The target was a MarR family protein from Parasporobacterium paucivorans: MNEMRNTHFEILHSFRKLNISSLMPNITHCEFGTLKTIKQCSWENMDKGVRICMLAERLDVAAPAVSRTIRSLEQKEFVIRAIDENDRRNVFVELTAEGEEMLMQMENIMEDFSSAVMDKVGSENMEKLNYHLKQLYEVSKEELELRKNNDRKENTDNGQNI

The starting design was an 82-residue minibinder: MKSQDEVLDEMKNSENEANRRAYELIEEQVPGSKYARAVLAKYLLEAQKTFDGTVEEFLPIAKEAVIRYVGGKLLYALQFGN

Predicted starting complex, target first:
């Protein structure tokens, strides 16, 4: 009975209910995610700087929420704000040395957790999972494109219900 | 500090065959994210410096690193939504 309730939908939902944030008592998940995103954007845009709008876009959250998280991180001295000398309307966000150290510590904790999980699941099973997820994405993309072209008869080779 | 492109170019054009072969593996397995490939390249370039073995012995290590990186990103995304 309970096993029959664990559909694909229920399994995905169950992952989101795991309290993995409990492994990081010193910062919130939002703060950790924001620190990681600053580091990634910094490496992607080495000469251009990192702005709050870039973080909001990458994190897929509203800019006011990112601004609150940045203010919290700034109060903790994990980030600083810097003004673009060539355009004072541009405000950049940078990791401090303390922020980089905190990020590294939390990344190590999360990597240890992930590694333990993957060791128990096994590399062959993880490889198969990764392959099938990619396959699901590619087929979904192709099907969506086919349906966007449904106004053209010569593009509807579907002998079936598609 | 080297840019993502400089790290990838270093691996691609390395005089060390193990690095060149590992670069091909990264390109094949992670084509959609330059950031992911650069992270893996940085890790594997460092690992190769201390590796005492043949190219054929290094490649399984490189493949395992790719599997674990991708799997770790998937696990994180499932738990936090990205």
């Amino acid at each position: 009975m309970n096993e029959m309730r664990n559909t694909h939908f229920e399994i995905l939902h169950s992952f989101r209910k795991l309290n993995i944030s409990s492994l990081m008592p010193n910062i919130t998940h939002c703060e950790f995610g924001t620190l990681k995103t600053i580091k990634q954007c910094s490496w992607e845009n080495m000469d251009k700087g990192v702005r709050i709008c870039m973080l909001a876009e990458r994190l897929d959250v509203a800019a006011p929420a990112v601004s609150r998280t940045i203010r919290s991180l700034e109060q903790k001295e994990f980030v600083i704000r810097a003004i673009d000398e060539n355009d004072r309307r541009n405000v950049f966000v940078e990791l401090t040395a303390e922020g980089e150290e905190m990020l590294m510590q939390m990344e190590n904790i999360m990597e240890d957790f992930s590694s333990a999980v993957m060791d128990k699941v096994g590399s062959e099973n993880m490889e198969k999972l990764n392959y099938h997820l990619k396959q699901l994405y590619e087929v979904s993309k192709e099907e969506l494109e086919l349906r966007k072209n449904n106004d053209r008869k010569e593009n509807t080779d579907n002998g079936q219900n598609i | 500090m080297k840019s993502q492109d400089e790290v990838l170019d270093e691996m691609k054009n390395s005089e060390n065959e193990a690095n060149r072969r590992a670069y091909e593996l990264i390109e094949e397995q992670v084509p959609g994210s330059k950031y992911a490939r650069a992270v893996l390249a940085k890790y594997l370039l460092e690992a190769q410096k201390t590796f005492d073995g043949t190219v054929e012995e290094f490649l399984p290590i490189a493949k395992e690193a790719v599997i674990r990186y991708v799997g770790g990103k998937l696990l994180y995304a499932l738990q936090f939504g990205n």

The site was almost entirely helical, and the binder's fourth helix covered most of it. There, binder residues Leu74, Leu75, Leu78, Gln79 and Phe80 lay against a largely nonpolar surface that included target Phe15, Ile20, Met110, Val117, Leu129 and Leu133. Earlier in that helix, Lys63 and Arg68 formed salt bridges with target Glu127 and Asp119. The binder's N-terminus and third helix met a separate patch around target Trp43.

All structures and changes in binding described here were predicted computationally, and none was confirmed by measurement. Each variant was built on the best design so far, the incumbent, and compared with it.

Taken alone, the p.Val39Leu variant may well bind the target as tightly as the incumbent. Val39, in the binder's third helix, had only grazed target Trp43, and the longer leucine rested against the ring. Several binder residues already touched that tryptophan, so another may have had little to add. The starting design stayed in place.

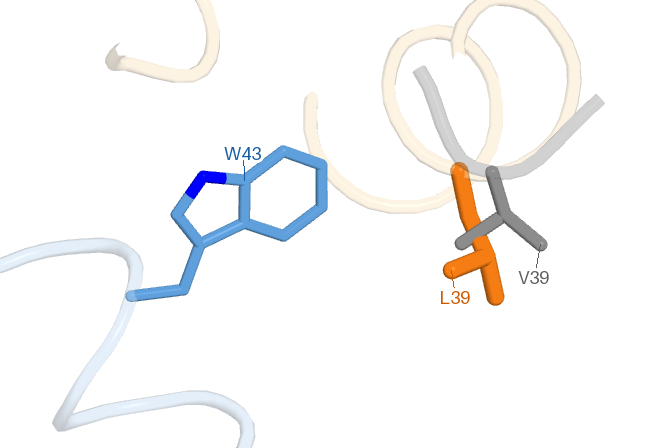
The p.Val39Leu change beside target Trp43, with the old side chain in gray, the new one in orange and the target in blue. The close-ups each come from a single predicted structure, whose polar contacts are dashed; the discussion ignores those that don't recur across predictions.

The p.Gln79Phe variant was predicted to gain affinity. In the fourth helix, Gln79 had leaned on target Ile20. Phenylalanine kept that contact and also reached target Phe15 and Phe113, while binder Leu75 picked up target Met118. A polar amide is a poor match for such oily surroundings, and the ring probably helped by burying more nonpolar surface among other aromatics. This variant became the incumbent.

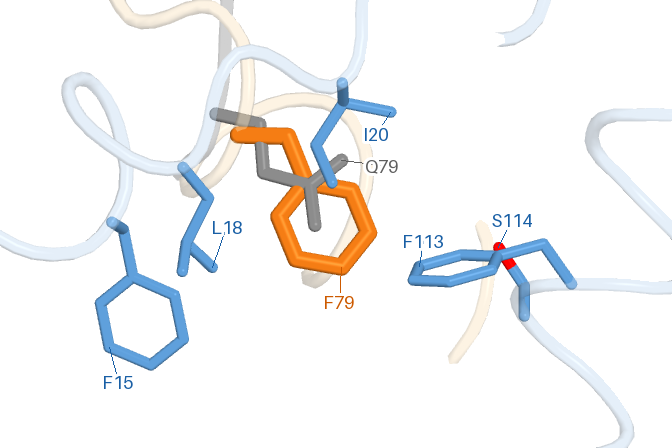
The p.Gln79Phe change with target Phe15, Leu18, Ile20, Phe113 and Ser114.

One would expect the variant combining p.Gln4Leu and p.Glu28Tyr to bind about as tightly as the incumbent. Leucine in the first helix sat against target Trp43 and Glu44, just as glutamine had. Tyrosine in the second helix, like the glutamate before it, only skimmed target Lys134. Neither side chain found a new partner, and neither was kept.

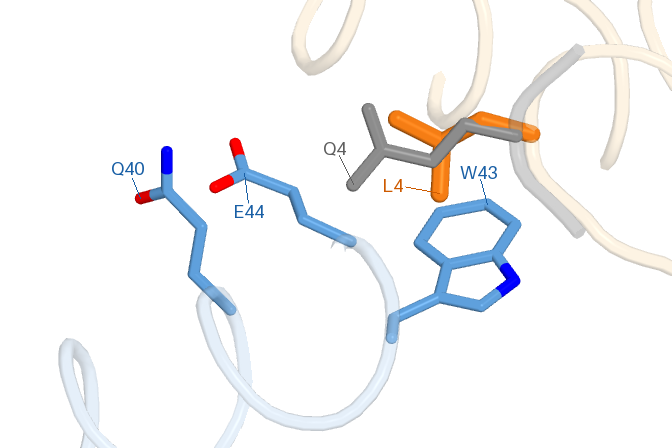
The p.Gln4Leu change near target Gln40, Trp43 and Glu44.

The variant with p.Gln4Met and p.Gly81Glu was a keeper, predicted to bind the target better. Met4 touched the same target residues as glutamine, Trp43 and Glu44. At the end of the fourth helix, Gly81 had brushed target Arg16, whereas Glu81 had no lasting contact. Its binder neighbour Asn82, however, gained a hydrogen bond to the backbone of target Leu12.

Flexible methionine may have fitted the tryptophan better, or replacing glycine may have steadied the end of the helix and positioned Asn82. The changes arrived together, so neither could take the credit alone. Both joined Phe79 in the new incumbent.

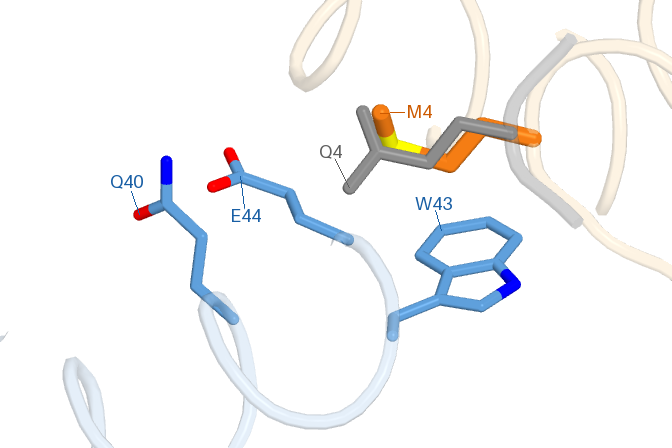
The p.Gln4Met change near target Gln40, Trp43 and Glu44.

For the p.Leu78Pro variant, we'd expect binding to be much weaker than the incumbent's. Leu78 had rested on target Phe15, but proline lost that contact and only grazed target Arg16. Other contacts shifted too: binder Leu75 left target Met118, and binder Tyr76 traded target Phe32 for Met110. Proline cannot donate the backbone hydrogen bond a helix needs, so it probably distorted the main binding helix as well as removing a useful side chain. Leu78 stayed.

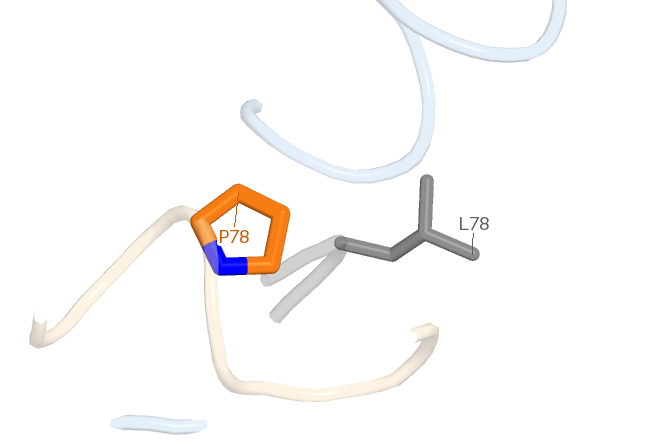
The p.Leu78Pro change, with the old binder laid onto the new pose and no target residue close enough to be drawn.

On its own, the p.Pro31Phe variant may well match the incumbent in affinity. Pro31, in a binder loop, had made no consistent contact, while phenylalanine lay against target Lys134 and Tyr137. Hydrogen bonds also appeared from the backbone of binder Glu28 to target Lys134 and from binder Gln29 to target Glu127. The contacts did not explain the flat result, though losing proline's rigidity could have offset them. The change was not adopted.

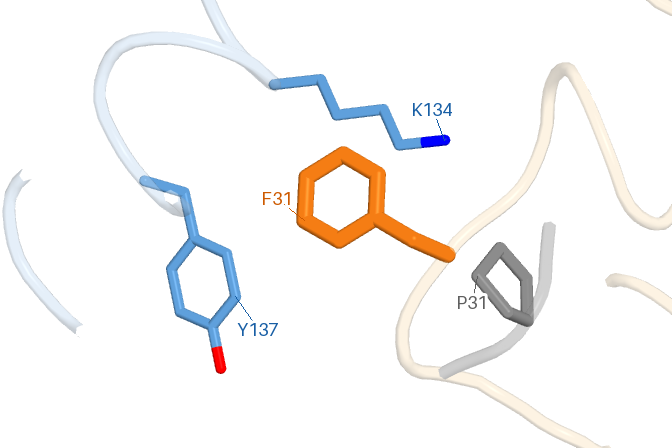
The p.Pro31Phe change with target Lys134 and Tyr137.

The p.Lys63Arg variant was predicted to keep its affinity. Lysine and arginine each formed a salt bridge from the fourth helix to target Glu127. Either long, positive side chain apparently served, and the incumbent retained its lysine.

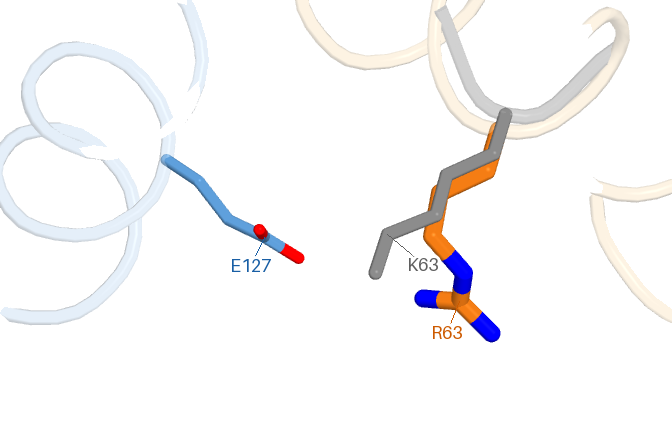
The p.Lys63Arg change opposite target Glu127.

One would expect the variant carrying p.Leu74Tyr and p.Leu78Lys to bind far more weakly than the incumbent. Leu74 had nestled against target Leu129 and Leu133, and Leu78 against target Phe15. The variant could not be placed reliably on the target, so there were no new contacts to read. A bulky ring and a positive charge plausibly disrupted a snug nonpolar fit, but the share due to each was unknown. Both leucines stayed.

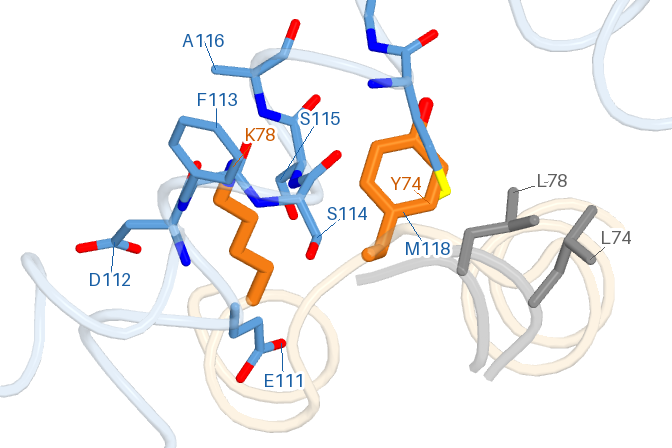
The p.Leu74Tyr and p.Leu78Lys variant laid onto the earlier design's pose, with target residues including Phe113, Ser114, Met118 and Asp119.

The p.Met1Leu variant brought no gain and no loss in predicted binding. The binder's N-terminal methionine had lain on target Trp43, whereas leucine made only glancing contact with target Met46. Chain ends are often mobile, which may be why giving up the tryptophan contact mattered so little. Met1 remained.

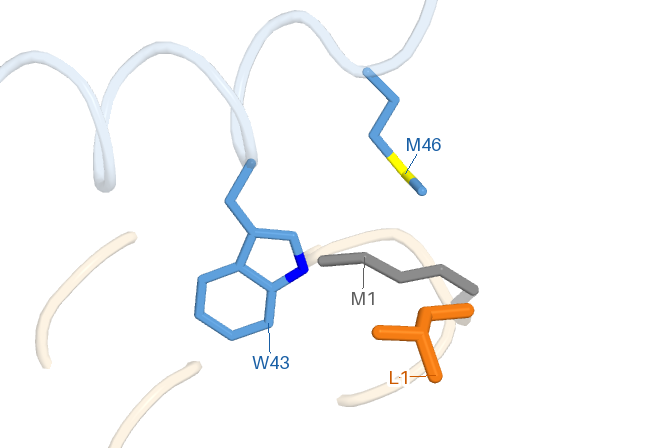
The p.Met1Leu change near target Trp43 and Met46.

For the p.Asn82Leu variant, we'd expect binding on par with the incumbent's. At the binder's C-terminus, Asn82 had touched target Leu12 and Arg16 and hydrogen-bonded to the Leu12 backbone. Leucine gave those up and instead bonded to Arg16 through its own backbone. One interaction may have replaced another, and the Leu12 bond evidently was not essential. The incumbent was unchanged.

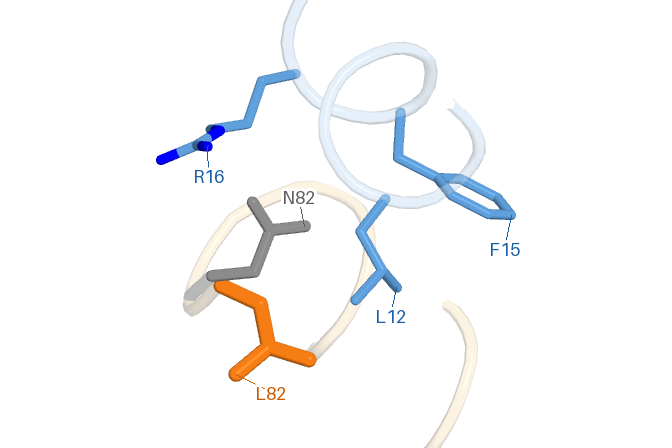
The p.Asn82Leu change with target Leu12, Phe15 and Arg16.

Taken together, p.Pro31Phe and p.Lys63Arg may well leave binding as tight as the incumbent's. Binder Phe31 again reached target Lys134 and Tyr137, and Arg63 preserved the salt bridge to target Glu127. Each change had been neutral separately, and pairing them revealed no hidden benefit, so neither was carried forward.

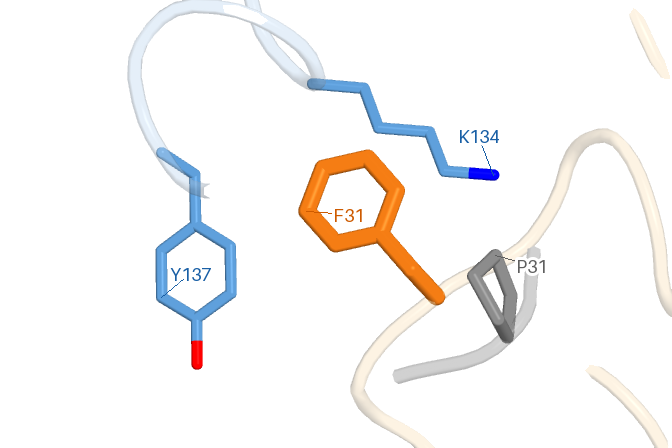
The p.Pro31Phe change by target Lys134 and Tyr137, with the old binder laid onto the new pose.

The p.Phe80His variant was predicted to lose affinity. Phe80, late in the fourth helix, had fitted among target Ile20, Met24, His29 and Met110. Histidine held on to His29 alone, adding a backbone hydrogen bond to it, and binder Asn82 lost its bond to target Leu12. A few contacts appeared elsewhere, including binder Phe79 with target Leu18, but they seemingly could not compensate for a smaller, more polar ring in a mostly greasy pocket. Phe80 was retained.

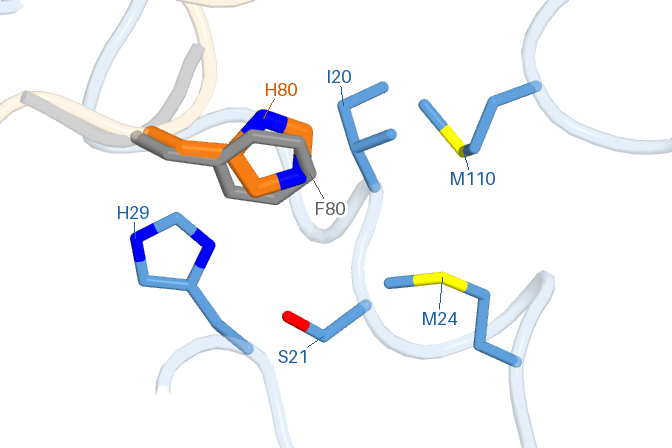
The p.Phe80His change among target Ile20, Ser21, Met24, His29 and Met110.

Compared with the incumbent, one would expect the variant with p.Leu78Tyr and p.Phe80Tyr to bind much more weakly. Tyr78 kept target Phe15 and added Leu12. Tyr80 kept target Ile20, His29 and Met110 but lost Met24, and binder Asn82 again lost its hydrogen bond. These modest shifts did not account for so large a drop. Crowding or poorly accommodated hydroxyl groups were possible causes, though neither tyrosine was tested alone. Both were discarded.

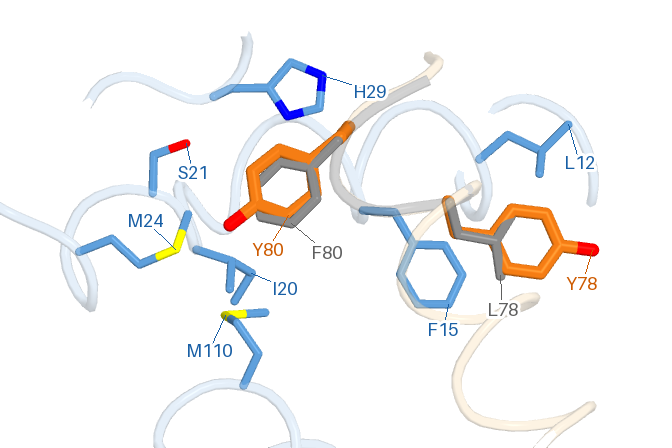
The p.Leu78Tyr and p.Phe80Tyr changes with target Leu12, Phe15, Ile20, Met24, His29 and Met110.

The variant pairing p.Glu28Lys with p.Pro31Phe came out level with the incumbent in predicted binding. Binder Glu28 had hardly met target Lys134, and Lys28 hydrogen-bonded to it through the backbone, which needs no particular side chain. Phe31 once more lay on target Lys134 and Tyr137. That even a charge reversal made no evident difference suggested that this edge contributed little. Neither change was kept.

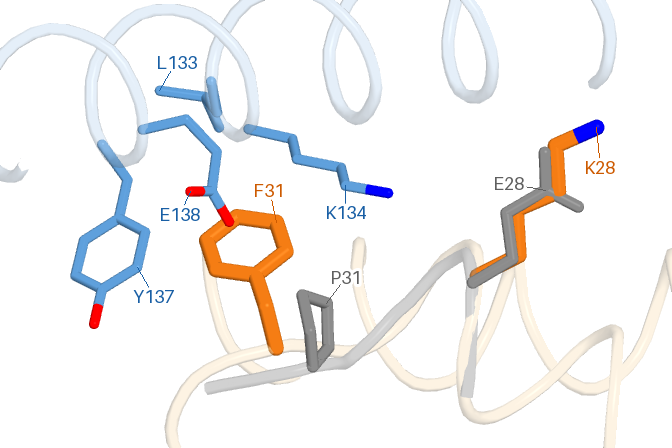
The p.Glu28Lys and p.Pro31Phe changes near target Leu133, Lys134, Tyr137 and Glu138, with the old binder laid onto the new pose.

For the variant with p.Leu74Arg and p.Leu75Tyr, we'd expect binding to be far weaker than the incumbent's. Leu74 had contacted target Leu129 and Leu133, and Leu75 had sat against target Ser114, Val117 and Met118. No dependable bound arrangement emerged for the variant. Burying a charge and forcing in a larger ring could each be costly in the middle of the binding helix, and the pair could not tell us which mattered more. The incumbent stood.

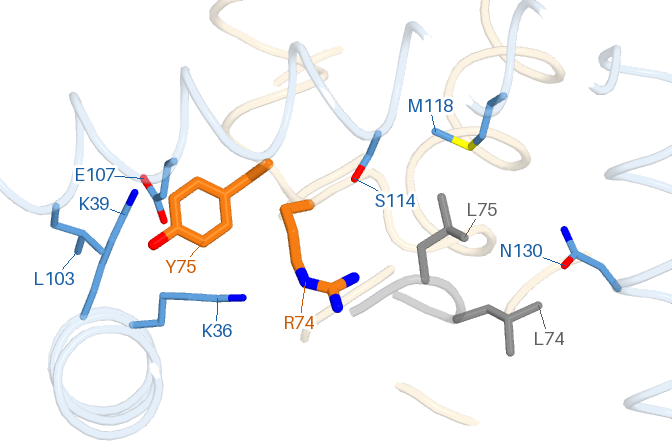
The p.Leu74Arg and p.Leu75Tyr variant laid onto the earlier design's pose, with target residues including Lys36, Ser114, Met118 and Asn130.

The variant combining p.Ala36Ser and p.Gly72Ala may well bind as tightly as the incumbent. Binder position 36, in the third helix, made no regular target contact with either residue. In the fourth helix, Ala72 skimmed target Met118 as glycine had, while binder Tyr76 lost touch with target Lys36. There seemed to be room for a methyl group but little reward for it, and both changes were set aside.

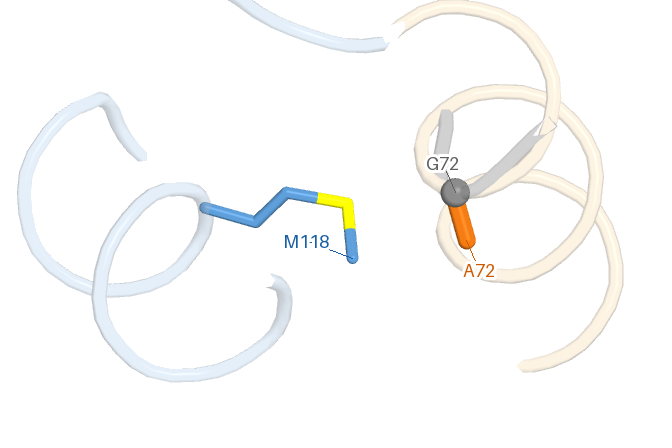
The p.Gly72Ala change beside target Met118.

The p.Phe80Val variant was predicted to lose affinity. Valine reached only target His29, giving up phenylalanine's contacts with Ile20, Met24 and Met110. Histidine had lost the same partners, so the position appeared to need both reach and nonpolar character. Valine's poor fit to helices may have added to the cost, and Phe80 stayed.

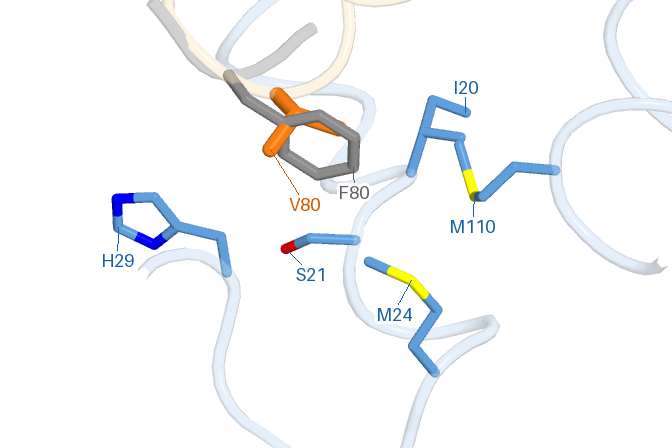
The p.Phe80Val change among target Ile20, Ser21, Met24, His29 and Met110.

The best design overall carried p.Gln4Met, p.Gln79Phe and p.Gly81Glu. It was predicted to bind far better than the starting design, with a confidently modelled interface.

Its sequence was: MKSMDEVLDEMKNSENEANRRAYELIEEQVPGSKYARAVLAKYLLEAQKTFDGTVEEFLPIAKEAVIRYVGGKLLYALFFEN

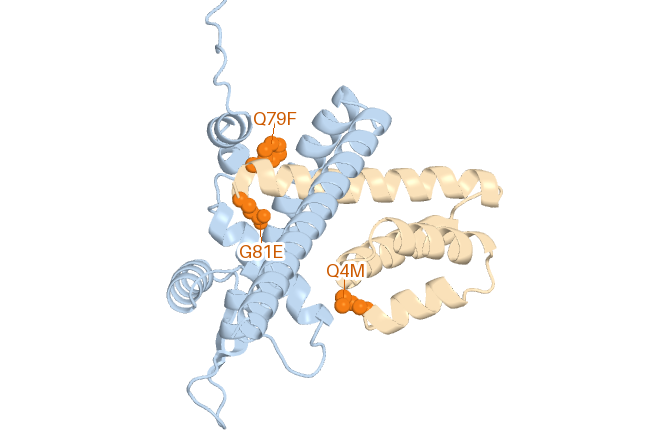
The final complex, with the target in pale blue, the binder in pale orange and the side chains that differ from the start as orange spheres.

For this target, the predictions favor an unbroken helix with a well-fitted nonpolar face. Phenylalanine suited binder position 79, against target Phe15, Ile20 and Phe113, and position 80, against target Ile20, Met24, His29 and Met110. Leucines at 74, 75 and 78 completed that face, although the evidence for the first two came only from paired changes. Around this core, the predictions support Met4 and Glu81 as a pair, and accept either lysine or arginine at 63 opposite target Glu127. Extra contacts with target Trp43 or Tyr137 brought no predicted gain.

The predictions argue against proline at binder position 78, smaller or more polar residues at 80, and the combinations that put tyrosines or positive charges in place of the core leucines. The one single change with a predicted benefit gave a polar residue's place to a ring that matched the nonpolar surface around it.